Side-chain changes in a nanobody modelled against a Nannocystis DUF4180 protein

The target was a DUF4180 domain-containing protein from Nannocystis, possibly a single domain of it.

Target sequence: MTAPQLRQIGATQILVLPDTGPSIGTVDDAIQLIGDASGSGADTVVIPVARLHSDFLVLRTRMAGEFTQKFVIYQRRLVLLGDLSLALIDSDALRDYVREANRGDSVWFFADWPELERRLAGDPG

Starting nanobody: QVQLQESGGGLVQAGGSLRLSCAASGSISSLDDMGWYRQAPGKEREFVAGIILGSFTKYADSVKGRFTISRDNAKNTVYLQMNSLKPEDTAVYYCAVKGNYFGASYIGNEGSVDYWGQGTQVTVSS

A model of the two together, with the target as the first chain:
């Protein structure tokens, strides 16, 4: 049995979701996670890619856009963590989306935890 | 412009290991993907391994489990660790990089490669 965990990297407080559990992708899911983060003092939520609804990264469904918009509106950082290689190979649009998201500070996509650590340790100068 | 310098090729016995390096210079902060292709005599050049958007790895099925790609961002260098080498791995290995521009496909589509290294020979004796 695993539950969300609080972790800290430097000054960043992170709510980390477990690898297993119900699929995540709806606006209601986003609002719940933002509330959980706020109640825990976390400014960042990490969601394993394995938890995402199968349509989440299919950009024409608008699921990712609507979900991530809530994090931007409520000023919480979203990190999607896990292997996206197959999805990125299959979709140039997703590739452009991920590239642009990672250039900002609100929504990040990384393959593993060490990459997240490096990003948070680096000065976004 | 991006310039690429490969190293690490050579002759090795089957079962052995080699580590290839590719150092990138120039406008390297604008790179999306870095990776490796190879071309055996009389064959088409084929994708070997790549790091997609600086983070996500992809391997050709023929090398998965034996080859590991990695990147040292501070040195702008990509590495290919090749273990358990076989004679069929004999080829010229090319470093490949792709710039970060809108609409570009991933590095495994050969037409999307923007910059190529000169190649380094790997020969695996039986």
């Amino acid at each position: 049995m695993t539950a969300p965990q609080l972790r800290q990297i430097g000054a960043t407080q992170i709510l980390v979701l477990p690898d297993t559990g119900p699929s995540i992708g709806t606006v209601d899911d986003a609002i719940q996670l933002i509330g959980d983060a706020s109640g825990s003092g976390a400014d960042t939520v990490v969601i394993p890619v394995a938890r995402l609804h199968s349509d989440f990264l299919v950009l024409r469904t608008r699921m990712a856009g609507e979900f991530t918009q809530k994090f931007v509106i409520y000023q919480r950082r979203l990190v999607l963590l896990g292997d996206l290689s197959l999805a990125l190979i299959d979709s140039d649009a997703l590739r452009d989306y991920v590239r642009e998201a990672n250039r900002g500070d609100s929504v990040w996509f990384f393959a593993d935890w060490p990459e997240l650590e490096r990003r948070l340790a680096g000065d976004p100068g | 412009q991006v310039q690429l310098q490969e190293s690490g090729g050579g002759l090795v016995q089957a079962g052995g290991s080699l580590r290839l390096s590719c150092a990138a210079s120039g406008s390297i902060s604008s790179l999306d993907d870095m990776g490796w292709y190879r071309q055996a005599p009389g064959k088409e050049r084929e994708f070997v391994a790549g790091i997609i958007l600086g983070s996500f790895t992809k391997y050709a099925d023929s090398v998965k489990g034996r080859f590991t790609i990695s990147r040292d961002n501070a040195k702008n260098t990509v590495y290919l660790q090749m273990n358990s080498l076989k004679p069929e791995d004999t080829a010229v290995y090319y470093c490949a990089v792709k710039g970060n521009y809108f609409g570009a496909s991933y590095i495994g589509n050969e037409g999307s490669v923007d910059y190529w290294g000169q190649g380094t020979q790997v020969t695996v004796s039986s």

The target site comprised a helical surface, including Ser85, Leu88, Ile89, Arg95 and Arg99, beside the strand residues Phe109 and Phe110, with Ala111 and Glu115 nearby. All structures and binding effects were computed from structure predictions, not measured. Numbering was sequential along each chain. Each mutant was built on, and compared with, the best nanobody so far, called the reference.

(1) With Phe56 to His, Phe102 to His and Ala104 to Val, predicted engagement of the target waned sharply, and no reliable complex emerged. Phe56 in CDR2 had packed against target Leu84, Leu88, Phe109 and Phe110, whereas the two CDR3 positions contributed little. A smaller, polar ring plausibly suited this hydrophobic patch poorly.

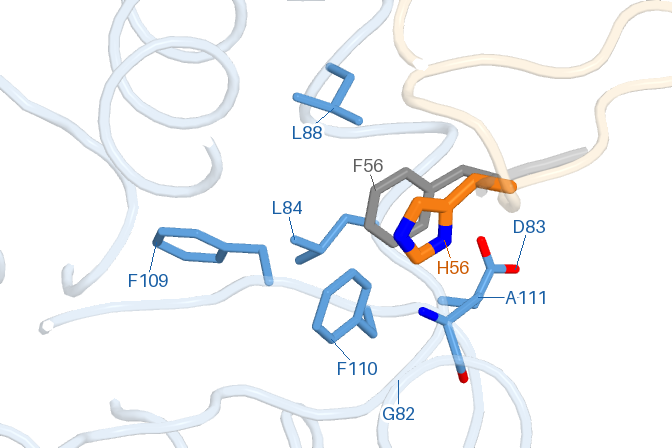
Phe56 to His, overlaid on the reference pose near target Leu88 and Phe110, with the old side chain gray, the new one orange and target residues blue. These views use one predicted model apiece and draw its polar contacts as dashes; the text goes by what most predictions agree on, which may be fewer bonds.

(2) Applied to the reference, Asp33 to Gln, Thr57 to Tyr and Phe102 to Leu strongly disfavored predicted binding, leaving the pose uncertain. Asp33 in CDR1 had formed a salt bridge with target Arg95, which neutral glutamine could not reproduce. Added bulk at 57, beside target Ser85, may also have mattered.

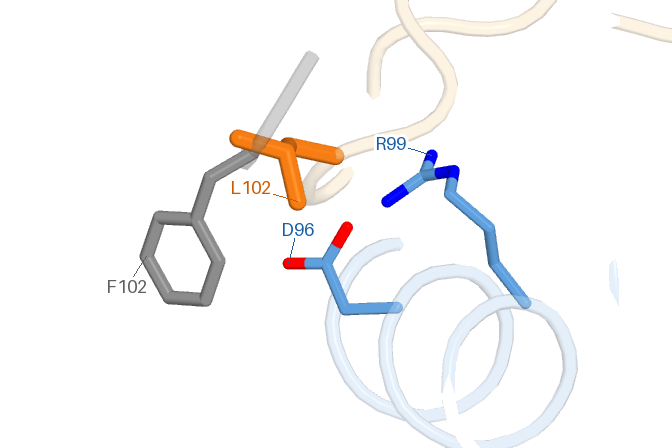
Phe102 to Leu, overlaid on the reference pose near target Asp96 and Arg99.

(3) The Ser55 to Thr, Lys58 to Tyr mutant was expected to bind far less avidly than the reference. Thr55 kept the hydrogen bond to the target's Ala111 backbone but lost the one to Glu115, while Tyr58 still touched target Ile89. Nanobody Asp32 and Asp33 lost their salt bridges to the target's arginines, a cost that new packing apparently failed to offset.

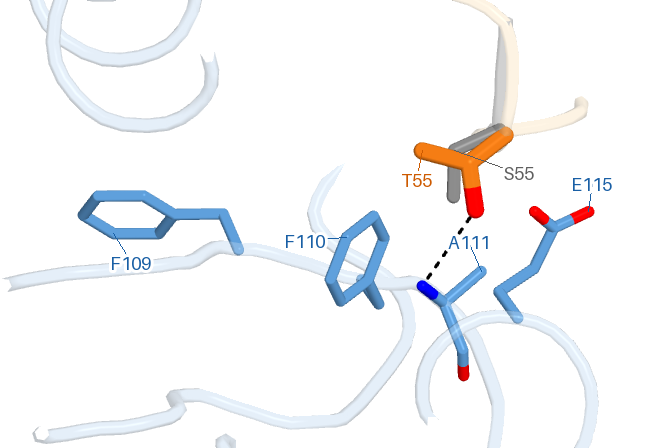
Ser55 to Thr beside target Phe110, Ala111 and Glu115.

(4) When Ile52 to Asn, Leu53 to Ile and Phe102 to Ser were introduced, the predicted verdict was severe impairment, without a dependable pose. Ile52 had covered target Leu88 and Ile89, and Leu53 had touched target Leu88, Arg95 and Val98. A polar amide and altered branching may have spoiled this nonpolar fit.

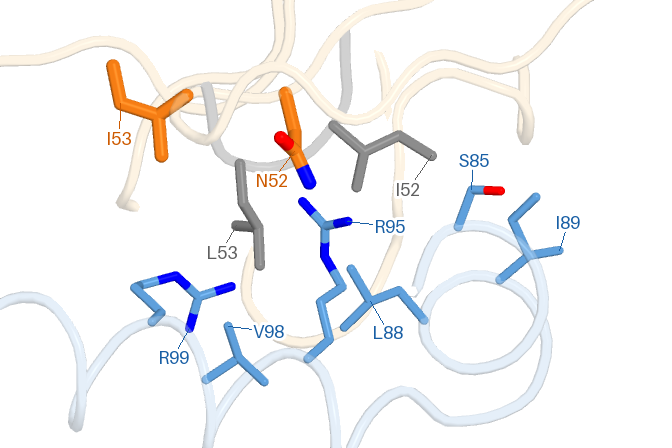
Ile52 to Asn and Leu53 to Ile, overlaid on the reference pose near target Leu88, Ile89 and Val98.

(5) With Ser55 to Gln, Thr57 to Ser and Ser105 to Gly, predicted engagement intensified. Gln55 gave up serine's hydrogen bond to target Glu115 but bonded to the backbone of both Phe109 and Ala111 and packed against Phe110. Its longer reach probably suited the strand, although the changes were not separated. Positions 57 and 105 still only grazed the target. This mutant became the reference.

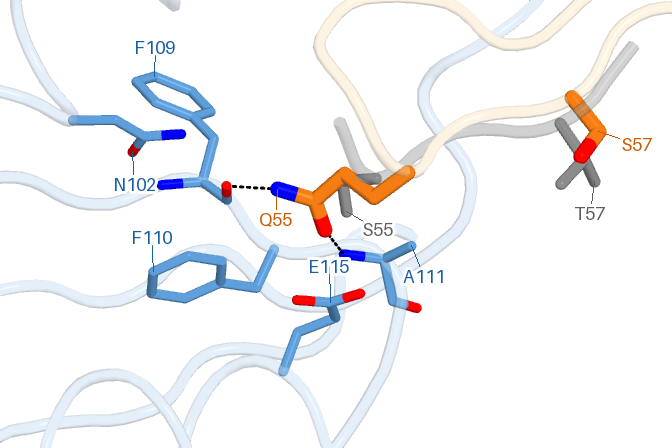
Ser55 to Gln and Thr57 to Ser, with target Phe109, Phe110, Ala111 and Glu115.

(6) Together, Leu53 to Ile, Phe56 to Tyr and Tyr106 to Met heavily disfavored binding in the model, which found no convincing arrangement. All had been packing residues, with Tyr106 resting on target Ile89. The hydroxyl added at 56 may have been hard to accommodate among nonpolar neighbors.

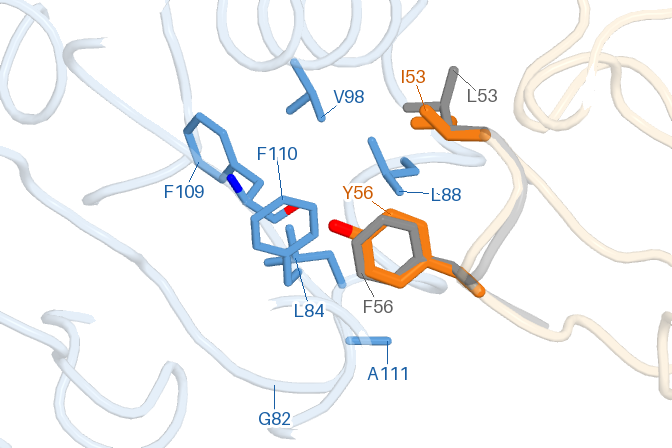
Leu53 to Ile and Phe56 to Tyr, overlaid on the reference pose near target Leu88, Val98 and Phe110.

(7) The Gln55 to Gly, Gly105 to Ser mutant was predicted to bind much less avidly, and its placement was uncertain. Glycine removed the side chain that had lain along target Phe109 to Ala111. This seemed the likelier cause, since the starting design had accommodated Ser105.

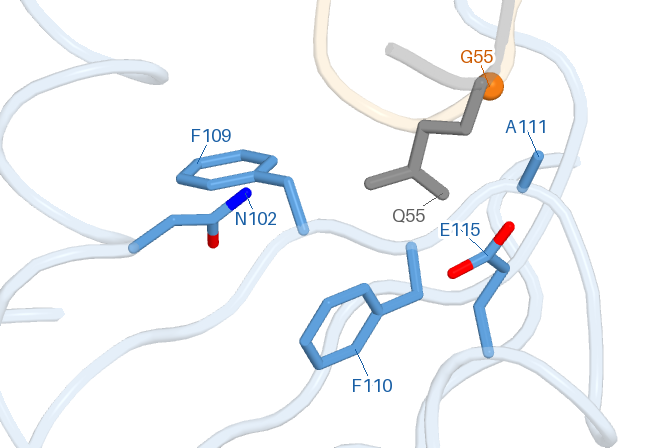
Gln55 to Gly, overlaid on the reference pose near target Phe109, Phe110 and Ala111.

(8) For Phe56 to Leu with Tyr106 to Phe, the computed verdict was marked impairment, with no settled pose. Both positions stayed hydrophobic, but leucine lacked the broad ring that had spanned target Leu84, Leu88 and Phe110. Shape may therefore have mattered as well as hydrophobicity.

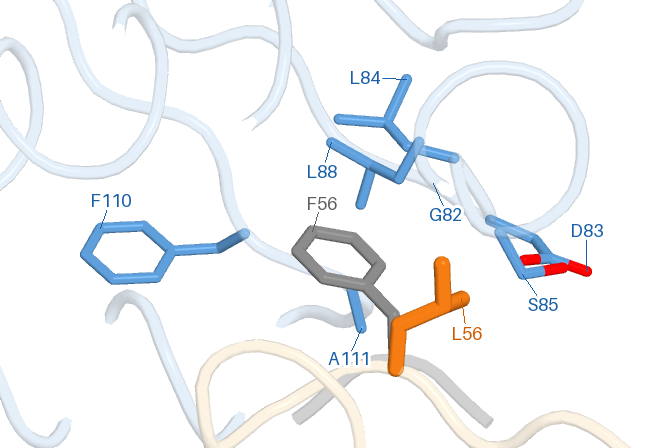
Phe56 to Leu, overlaid on the reference pose near target Leu84, Leu88 and Phe110.

(9) With Gly105 to Tyr and Tyr106 to Gly, modelled engagement fell steeply. Tyr105 reached target Asp92, but Gly106 only brushed target Ile89, and nanobody Leu53 lost contact with target Arg99. Moving the ring along CDR3 apparently did not replace its cover of Ile89.

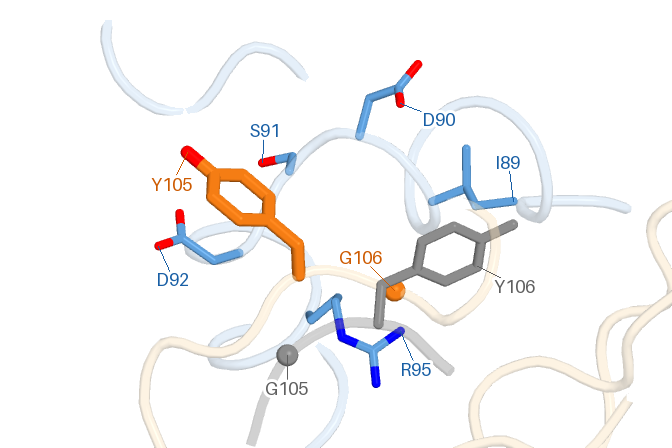
Gly105 to Tyr and Tyr106 to Gly near target Ile89, Asp92 and Arg95.

(10) Applied to the reference, Ile52 to Leu and Tyr106 to His favored predicted binding. Position 52 shifted its packing from target Leu88 to Ser85, and His106 kept the Ile89 contact with a smaller ring. The nanobody's backbone gained a hydrogen bond from Gly105 to target Arg95 and lost one from Gly103 to target Asp96. Nanobody Lys98 no longer lay near target Arg99, possibly easing repulsion. Both changes were carried forward.

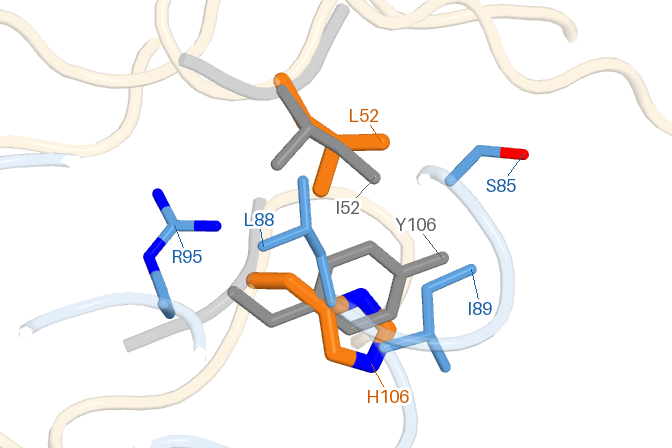
Ile52 to Leu and Tyr106 to His beside target Ser85, Leu88 and Ile89.

(11) The Ala104 to Lys, His106 to Val mutant was expected to bind far less avidly than the reference. Lys104 formed a new salt bridge with target Asp96, and Val106 packed against target Ile89 and Arg95. Nanobody Asn100 lost its hydrogen bond and packing with target Arg99, but the contacts did not clearly explain so large a decline.

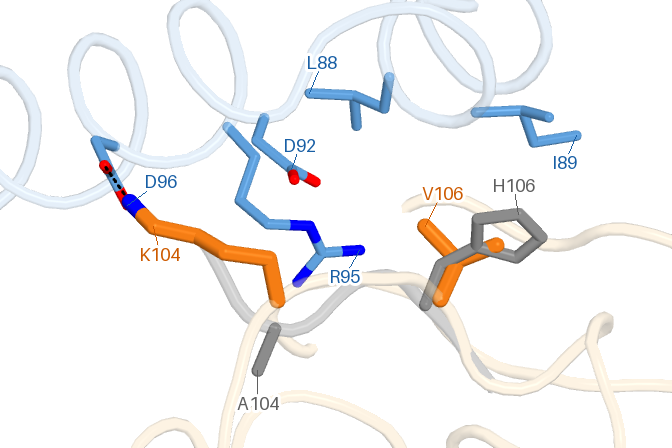
Ala104 to Lys and His106 to Val near target Ile89, Asp92 and Asp96.

(12) When Leu52 to Phe and Leu53 to Tyr were introduced, the prediction was severe impairment. The leucines had fitted against target Ser85, Leu88, Arg95 and Val98, where adjacent aromatic rings may have been too bulky.

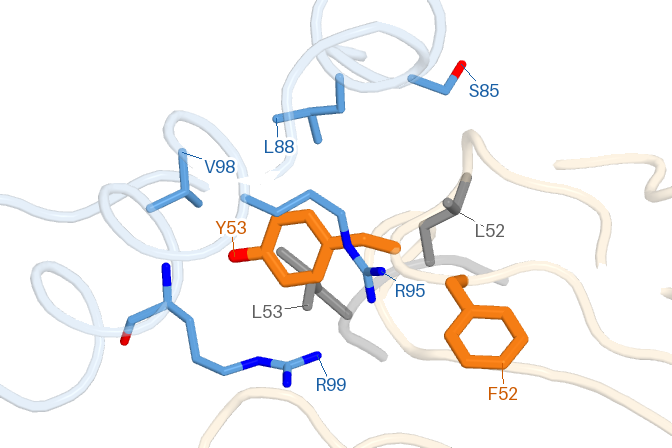
Leu52 to Phe and Leu53 to Tyr near target Ser85, Leu88 and Val98.

(13) With Leu53 to Asn and Phe102 to Tyr, predicted engagement weakened greatly, and the pose became unreliable. Asparagine put a polar group where leucine had met target Leu88 and Val98, a plausible mismatch. Phe102 had by then come to lie against target Asp96, so its replacement could also have contributed.

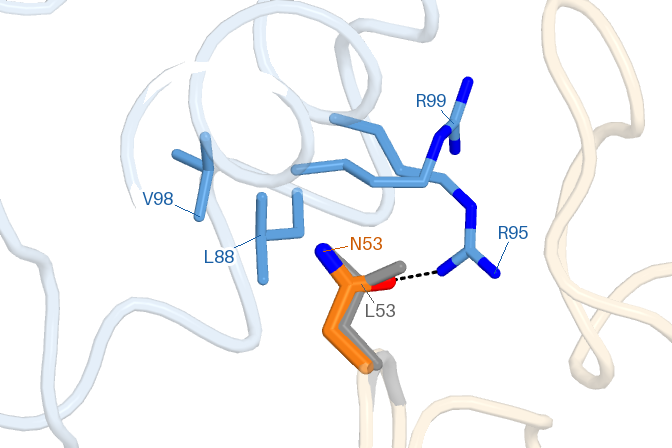
Leu53 to Asn near target Leu88, Arg95 and Val98.

(14) Combining Phe56 to Leu with Phe102 to Tyr strongly disfavored modelled binding and gave no credible complex. As in mutant 8, the ring against target Leu88 and Phe110 was removed. However, Tyr102 was shared with mutant 13, so the cause remained ambiguous.

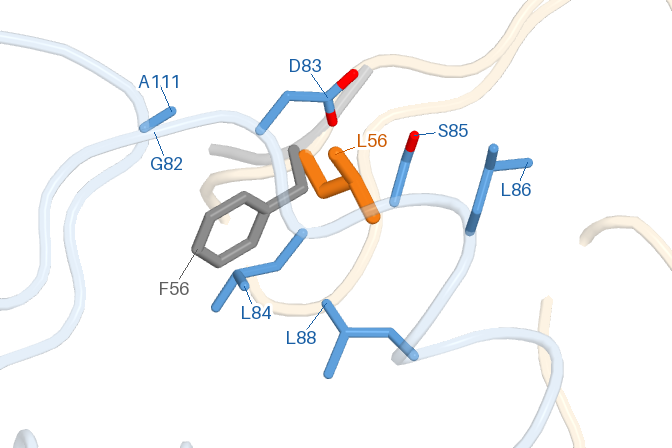
Phe56 to Leu, overlaid on the reference pose near target Leu84, Ser85 and Leu88.

(15) The Asp33 to Lys, Leu52 to Ile, Gly105 to Thr mutant was predicted to bind much less avidly and could not be placed reliably. Lysine turned the attraction to target Arg95 into a likely repulsion, and threonine may have disturbed the backbone hydrogen bond from 105 to that arginine. Ile52 had been accommodated in earlier references.

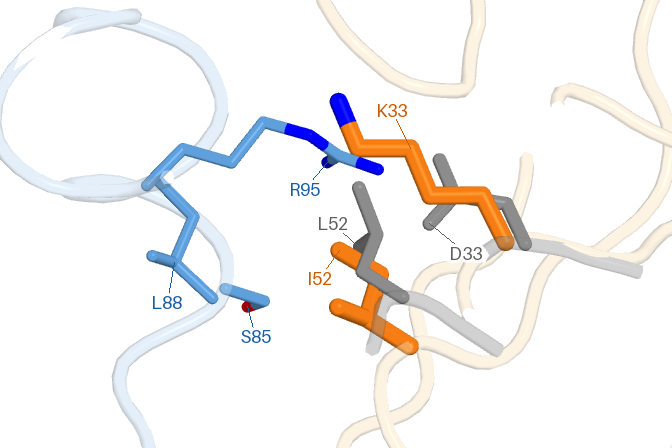
Asp33 to Lys and Leu52 to Ile, overlaid on the reference pose near target Ser85, Leu88 and Arg95.

(16) For Asp32 to Glu with Gly54 to Val, the computed verdict was a large impairment, with no trustworthy pose. Asp32 had paired with target Arg95 and Arg99, and Gly54 had skimmed target Glu115. Since the charge was conserved, the longer acid or crowding of the CDR2 loop by valine may have been responsible.

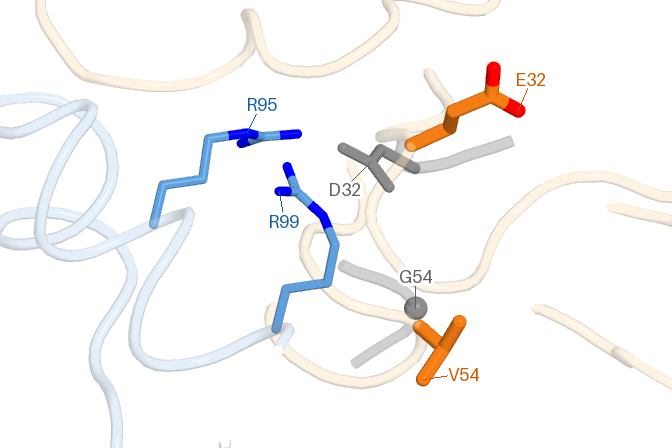
Asp32 to Glu and Gly54 to Val, overlaid on the reference pose near target Arg95 and Arg99.

(17) With Lys58 to Leu and Phe102 to Ser, predicted engagement strengthened. Leu58 kept the contact with target Ile89 and added Ser85, plausibly suiting this uncharged surface better than lysine. Ser102 made no lasting contact. The backbone of nanobody Gly105 gained a hydrogen bond to target Asp92, while Asn100 lost its bond to target Arg99. Both changes were retained.

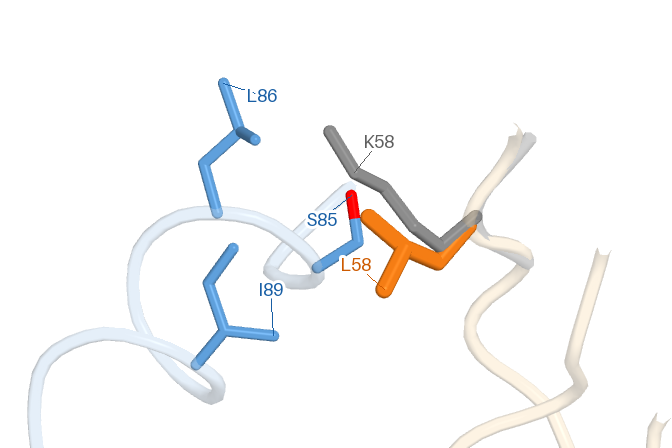
Lys58 to Leu beside target Ser85, Leu86 and Ile89.

Mutant 17 was the best design overall, with a confidently modelled interface and far better predicted binding than the starting nanobody.

Final nanobody: QVQLQESGGGLVQAGGSLRLSCAASGSISSLDDMGWYRQAPGKEREFVAGILLGQFSLYADSVKGRFTISRDNAKNTVYLQMNSLKPEDTAVYYCAVKGNYSGAGHIGNEGSVDYWGQGTQVTVSS

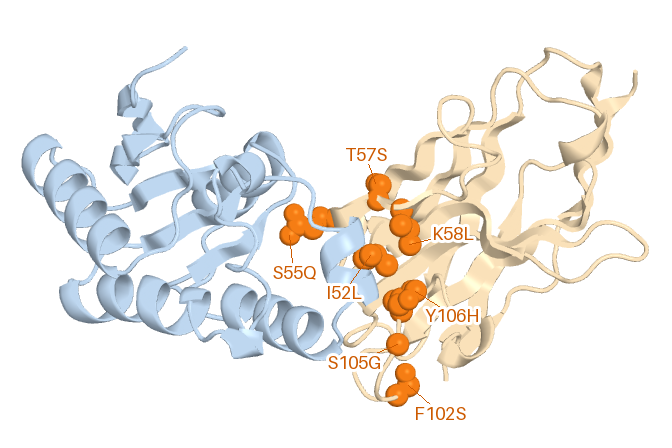
The final complex, with the target pale blue, the nanobody pale orange and side chains differing from the start as orange spheres.

The predictions favored a nonpolar CDR2 face, with Phe56 against target Leu84, Leu88, Phe109 and Phe110, and leucines at 52, 53 and 58 covering target Ser85, Leu88, Ile89 and Val98. Around it, they favored Gln55 bonding to the target's Phe109 and Ala111 backbone, and the short acids Asp32 and Asp33 facing the target's arginines. In CDR3, they favored Gly105, whose backbone bonded to target Asp92 and Arg95, and a compact ring, His106, on target Ile89. Serine sufficed at 57 and 102.

Mutants that replaced Phe56 or Leu53, put polar or aromatic residues at 52, removed the charge of Asp33, or had glycine at 55 or 106 all fared much worse in the predictions. Because changes were always made in groups, these preferences were inferences rather than isolated effects.